Edits to a minibinder against a DUF2867 domain-containing protein

The starting design was a 64-residue minibinder of three helices, modelled against a DUF2867 domain-containing protein from Sphingomonadales. Nothing was tested at the bench, so the structures and all changes in binding are computed predictions.

Target sequence: MAGIAACDVPEGSLLAGFGGPEDYRDCFCREVPGTVFLPEYIERFYCSIAFRPERLVLTLMGRGASSKDARALARGETDHIAVWKVIERRDTQILLESAGTGTASWLAVEPLGDGTRLFFGSWVGKPERPVMLALYRLHRLYSRILLGGC

Starting binder sequence: MSEEELVKLAIKALKTSDDPFTRYVGEEVLVGYFVEKLFGIDEDIFSSDILKKLISFLKKKLEQ

The two are predicted to dock like this:
């Protein structure tokens, strides 16, 4: 997971503004060479080798996330993929929630000199639940793996 | 308490639970399991404390 860093949630972002101030949020970033627009980042994220563990789980649930689904989401042709529904999308960021779970995912791009900073962040509305304490370590590990695959 | 028991509970949660959060816990467990198996991650994903908490939660929810 080289080149991946935990970072502050960007001020003014969809992630920062979603939910209440005491909700759980984390954010990870990575710098990649060249200009990467949001549609390309979305496609990389959902089609990456790093996403395969999640894709296997989705397949077991009968809710597969195909490459066609990922491209449709990337192009803005749909407001959902598998178990996620878009809450809000802008030119450089997208916020998705997982069907009533009290969790959301955030993807964003930011120009940085000759390259691009890629963001992956998460929101959890009930952060103090004891079972969530057990899951945060796993979640943060997988978040870094996912971002590293883009 | 074992990872095998946890995985069986997670599958049951995904297939049978009406509670979206219980299904989310099952999903995260299974993702962690596949991350461990497919990528050979050397980190301790399922420590004894984590196993106990996750198994306890899932058993309680699936008995309701």
């Amino acid at each position: 997971m080289a080149g991946i860093a935990a970072c502050d949630v960007p001020e003014g972002s969809l992630l920062a503004g979603f939910g209440g101030p005491e909700d759980y949020r984390d954010c990870f970033c990575r710098e990649v060479p060249g200009t990467v627009f949001l549609p390309e980042y979305i496609e990389r994220f959902y089609c990456s080798i790093a996403f395969r563990p999640e894709r296997l789980v989705l397949t077991l649930m009968g809710r597969g996330a195909s490459s066609k689904d990922a491209r449709a989401l990337a192009r803005g042709e749909t407001d959902h993929i598998a178990v996620w529904k878009v809450i809000e999308r802008r030119d450089t960021q997208i916020l998705l929630e997982s069907a009533g779970t009290g969790t959301a995912s955030w993807l964003a791009v930011e120009p940085l000199g000759d390259g691009t900073r890629l963001f992956f962040g998460s929101w959890v509305g009930k952060p103090e639940r004891p079972v969530m304490l057990a899951l945060y370590r796993l979640h943060r590990l997988y978040s870094r793996i996912l971002l590293g695959g883009c | 308490m074992s990872e095998e028991e946890l995985v069986k509970l997670a599958i049951k949660a995904l297939k049978t639970s009406d509670d979206p959060f219980t299904r989310y816990v099952g999903e995260e467990v299974l993702v962690g399991y596949f991350v461990e198996k497919l990528f050979g991650i050397d980190e301790d994903i399922f420590s004894s404390d984590i196993l106990k908490k996750l198994i306890s939660f899932l058993k309680k929810k699936l008995e309701q």

The binder laid its second helix along a largely nonpolar surface, formed mainly by target helices spanning I49 to M61 and P130 to I145. The start of that binder helix reached a target loop at G100 and T101. The binder's following loop and third helix lay against the target's V131 to I145 stretch, while its first helix met target M61. Each round below compared an edit to the binder with the incumbent, the best design up to that point.

Round 1. The edit was F39H, in the loop after helix 2, where the phenylalanine sat against target I49, A50, P53 and I145. Computed binding went down, and the starting design remained the incumbent. The histidine only grazed I145, and nearby binder residues L38, I41 and E43 also lost contacts, although V31 and F46 gained some. A smaller, more polar ring was probably a poor cover for this nonpolar patch.

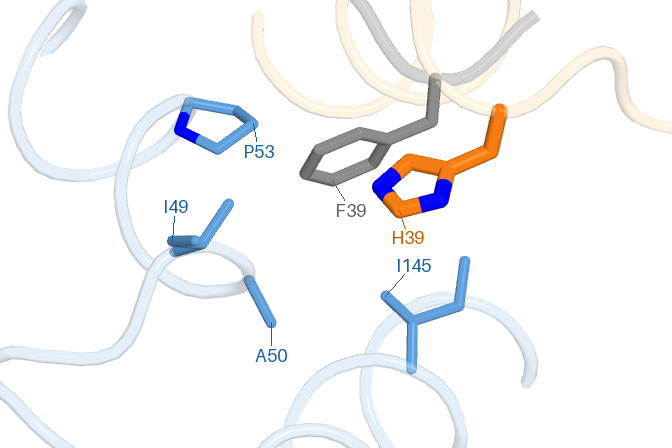
F39H with target I49, A50, P53 and I145; in all close-ups the old side chain is gray, the new one orange and the target's residues blue. Each close-up shows one of several predicted models, with close polar atoms joined by dashes; some don't hold up in repeat predictions, and the text doesn't count them.

Round 2. L30Y replaced a helix 2 leucine that rested on target V57. The variant was predicted to bind much more weakly and was dropped. It could not be placed on the target with confidence, leaving no reliable contacts to examine. One possibility is that the rigid, bulky ring did not fit where leucine had.

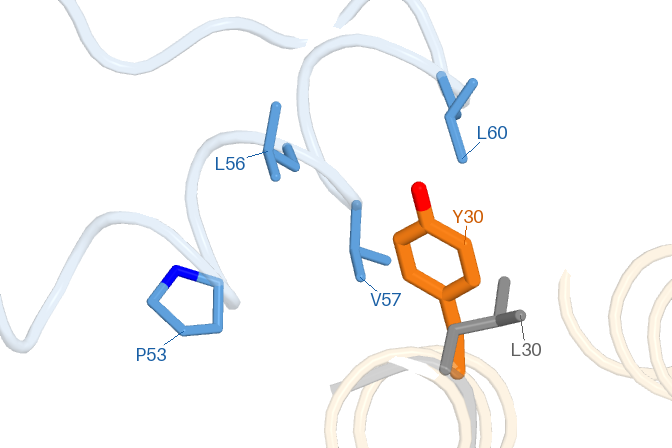
L30Y laid onto the incumbent's pose, with target P53, L56, V57 and L60.

Round 3. L30K put a flexible, positively charged side chain in place of the same leucine beside target V57. Predicted affinity was far lower, and the leucine stayed. Again no dependable binding pose emerged. Since both an aromatic and a charged replacement did badly, the position seemed to need a moderately sized aliphatic group, whether for meeting the target or for the binder's own fold.

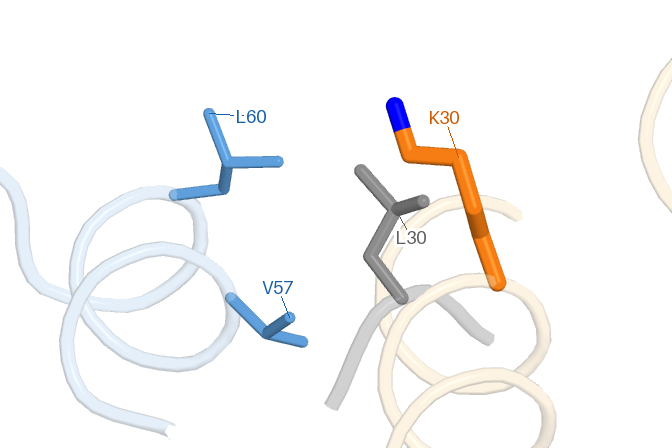
L30K with target V57 and L60.

Round 4. F34N changed the helix 2 phenylalanine that covered target P53, L56, V57 and L60. The edit was predicted to impair binding severely and was not kept. The position of the binder became uncertain. A short polar amide would be expected to leave much of this hydrophobic surface uncovered, and asparagine is also a poor helix former.

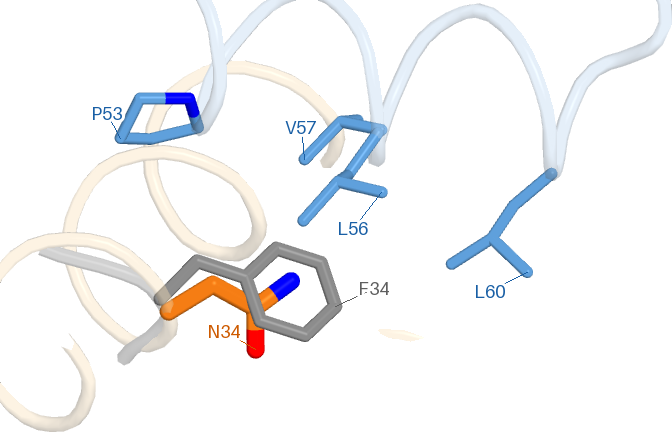
F34N laid onto the incumbent's pose, with target P53, L56, V57 and L60.

Round 5. I41F enlarged a loop residue that touched target I145. Computed binding was essentially unchanged, so the incumbent stood. The ring reached target L141 as well as I145, while binder E43 left L141 and formed a salt bridge with target R137. The site apparently had room for a larger hydrophobic group, but the rearrangement brought no net benefit.

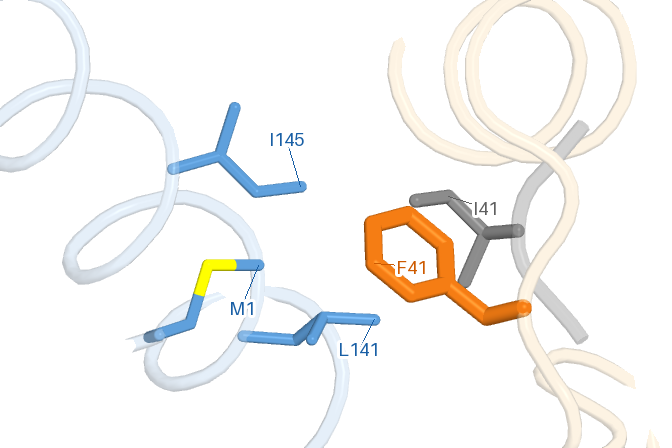
I41F with target M1, L141 and I145.

Round 6. In helix 3, L54Q swapped out a leucine lying against target A134 and L135. Predicted affinity stayed about level, and the edit was set aside. The glutamine kept L135 but lost A134. Contacts also shifted along helix 2, with binder F21 gaining target V124 and P127 and binder V25 losing target V131. Glutamine's methylene groups may have supplied enough of the leucine's packing.

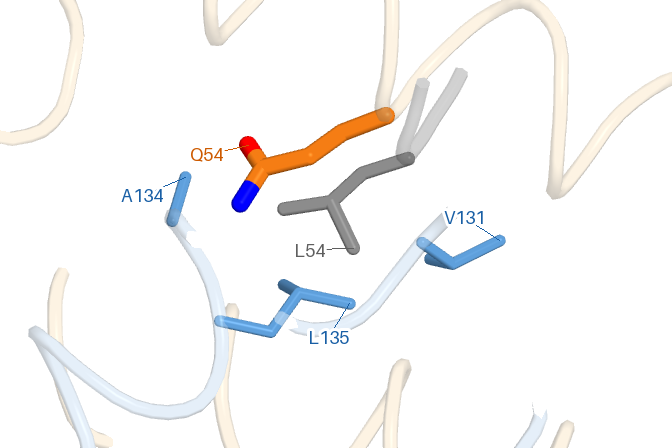
L54Q with target V131, A134 and L135.

Round 7. I45V removed a single carbon from a loop residue in contact with target L141. Computed binding went up sharply, and this variant became the incumbent. The valine lay against target R137 and L138 instead. Farther away, binder R23 gained a hydrogen bond to the backbone of target G100 and binder F21 reached target V124 and P127, while binder P20, E27 and V31 each gave up a contact. The shorter side chain may have let the loop settle better against the target helix, adjusting the whole binder's seat.

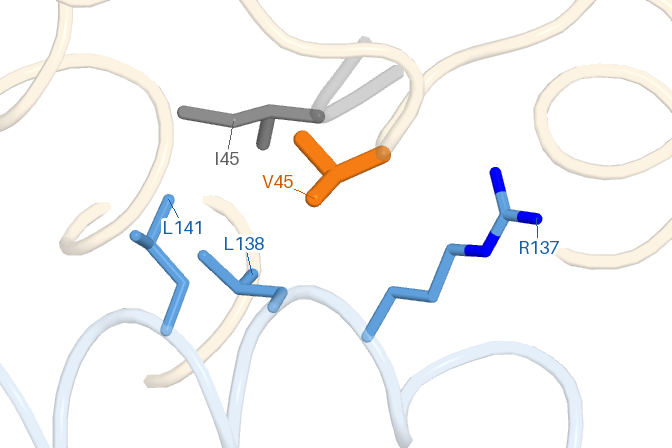
I45V with target R137, L138 and L141.

Round 8. K59E reversed the charge of a helix 3 residue that had no consistent contact with the target. Predicted affinity fell a long way, and the I45V design was retained. The glutamate did not engage the target either. Binder R23 lost its hydrogen bond, and binder F21 and Y24 lost target V124. These distant shifts did not explain the size of the drop, which may have reflected altered charge interactions within the binder.

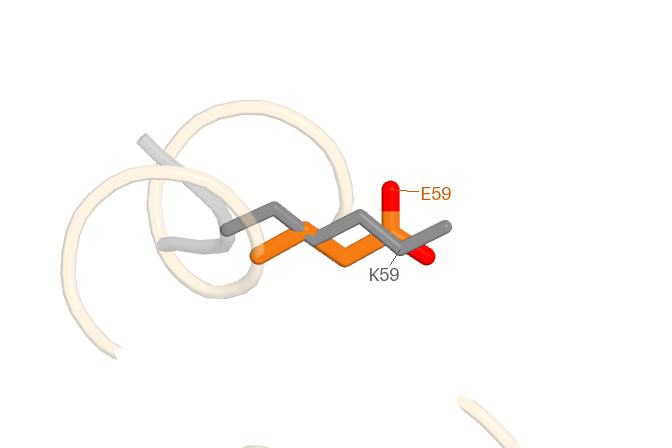
K59E, with no target residue close enough to be drawn.

Round 9. V25W introduced the largest side chain at a helix 2 position where valine touched target L135. This was predicted to impair binding greatly, and the incumbent was unchanged. No trustworthy arrangement of the complex was found. The indole was probably too large for the space between the binder and the target helix.

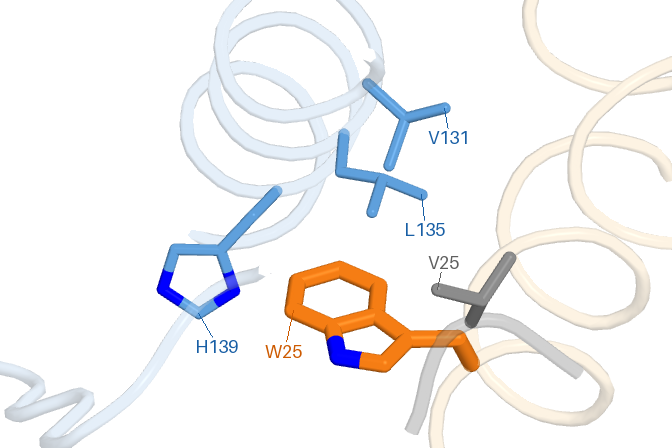
V25W with target V131, L135 and H139.

Round 10. F21S took the ring from a residue near the start of helix 2, which in the incumbent contacted target V124, P127, E128 and V131. Computed binding went down steeply, so the phenylalanine was kept. The variant had no well-defined placement on the target. Serine offers little nonpolar surface, and its introduction likely removed an anchor at this end of the interface.

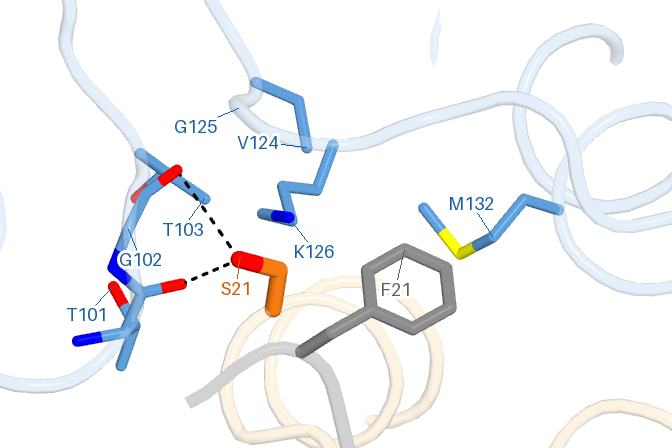
F21S with target T101, G102, T103, V124, G125, K126 and M132.

Round 11. E28L replaced a helix 2 glutamate that leaned on target L135 and, in the starting design, lay near the similarly charged target E54. The variant was predicted to bind far more weakly and was discarded. The leucine actually reached more of the target, touching L135, L138 and H139, while binder E43 lost target L141. The contacts did not account for the result, a reminder that added hydrophobic contact need not raise predicted affinity.

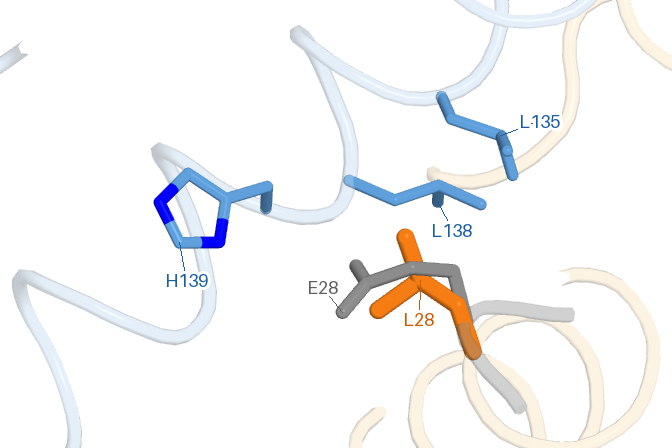
E28L with target L135, L138 and H139.

Round 12. L14A shortened the helix 1 leucine that met target M61. Predicted affinity was lower, and the edit was not carried forward. The alanine still touched M61, now joined by binder K15, while binder R23 came near target R63, another positive charge. The smaller hydrophobic surface and that possible repulsion may both have contributed.

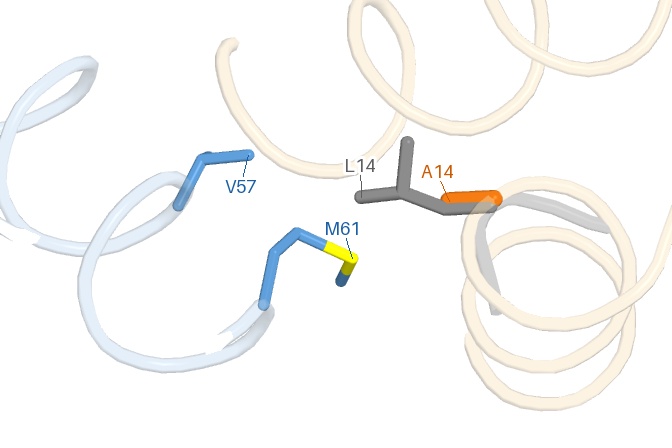
L14A with target V57 and M61.

Round 13. K15Q neutralized the next residue in helix 1, a lysine that only brushed target L60. Computed binding dropped substantially, leaving the I45V design in place. The glutamine made no lasting contact, and binder L38, E43 and F57 lost target R52, L141 and E128, respectively. Losing so slight a touch at L60 hardly explained the outcome. As in round 8, removing a positive charge may have acted indirectly.

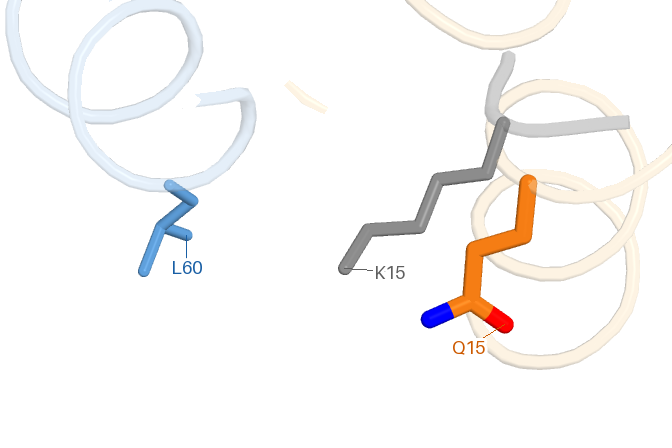
K15Q with target L60.

Round 14. I50E placed an acidic side chain in helix 3, where isoleucine had made marginal contact with target A134. The edit was predicted to improve binding, and I45V/I50E became the incumbent. The glutamate lay against A134 and formed a salt bridge with target R137. Elsewhere, binder F21 moved from target V124 and P127 toward R129, and binder P20 from target T101 to G100. The likely benefit was that an underused hydrophobic residue now complemented a nearby target charge.

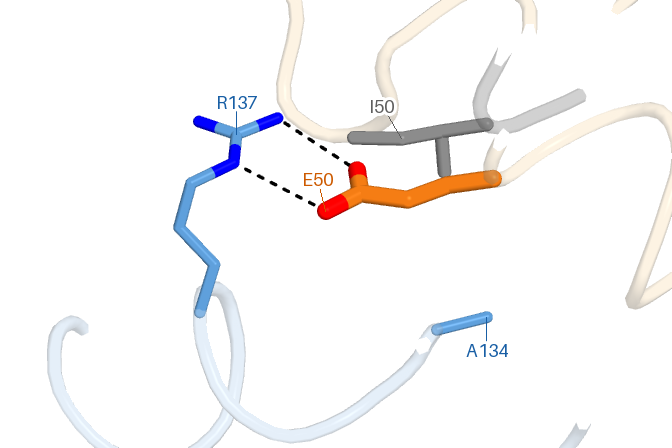
I50E with target A134 and R137.

Round 15. Y24F removed the hydroxyl from a helix 2 tyrosine that rested against target T101, T103 and M132. Predicted affinity hardly moved, and the incumbent kept its tyrosine. The phenylalanine touched the same residues, suggesting that the ring provided the interaction and the hydroxyl added little.

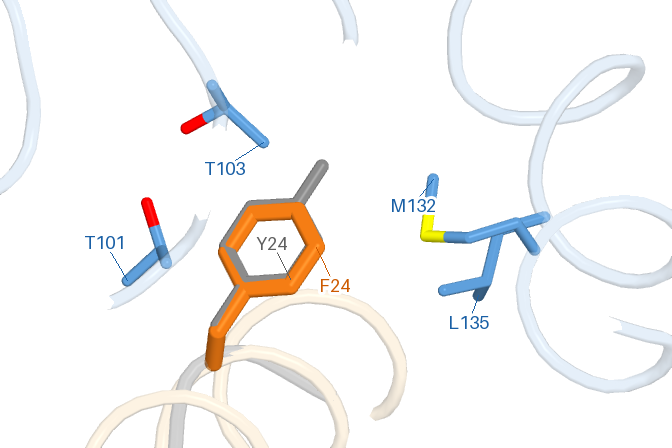
Y24F with target T101, T103, M132 and L135.

Round 16. V7A trimmed a helix 1 valine that had no regular contact with the target. The variant was predicted to bind more tightly and became the incumbent. The alanine also stayed clear of the target, but binder V31 gained target P53, binder I41 gained target L141, and binder V45 lost target L138. The effect was presumably indirect, perhaps through alanine's greater helix propensity or altered packing among the binder's helices.

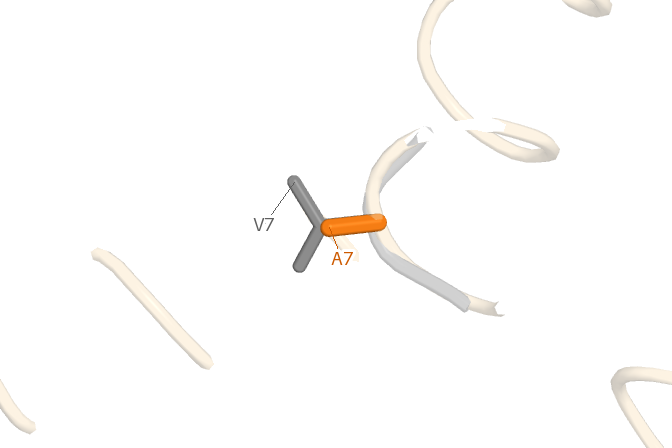
V7A, with no target residue close enough to be drawn.

The best design overall was V7A/I45V/I50E, with a confidently modelled interface and much higher predicted affinity than the starting design. Target R137 had become a polar hub, forming salt bridges with binder E43 and E50 and hydrogen bonds with the backbone of binder D44 and V45.

Final binder sequence: MSEEELAKLAIKALKTSDDPFTRYVGEEVLVGYFVEKLFGIDEDVFSSDELKKLISFLKKKLEQ

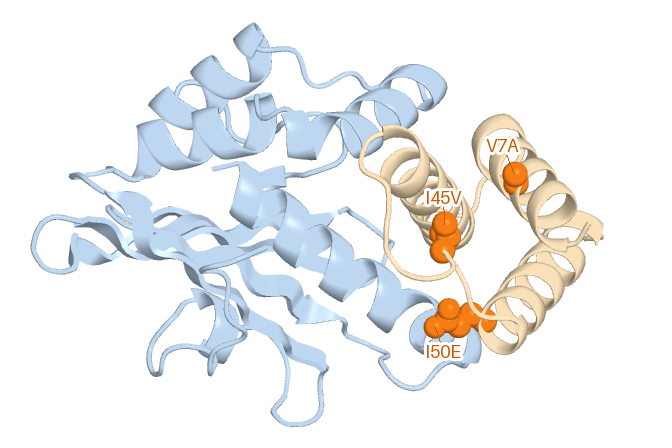
The whole final complex, with the target pale blue, the binder pale orange and the side chains that differ from the start shown as orange spheres.

Against this target, the predictions favored a hydrophobic face on binder helix 2 and the following loop, with acidic partners for target R137. The main nonpolar positions were binder F21 near target V131 and M132, F34 over target P53 to L60, and F39 at target I49, A50, P53 and I145, all of which did worse with smaller polar replacements. Leucine was preferred at binder positions 14 and 30, facing target M61 and V57, and compact valine at 25 and 45. Glutamate suited position 50. There was some freedom at binder position 24 (tyrosine or phenylalanine), 41 (isoleucine or phenylalanine) and 54 (leucine or glutamine).

The predictions argued against tryptophan at binder position 25, tyrosine or lysine at 30, and leucine in place of E28. They also favored keeping binder K15 and K59 and using alanine at position 7, so residues with little or no target contact could not be treated as free to change.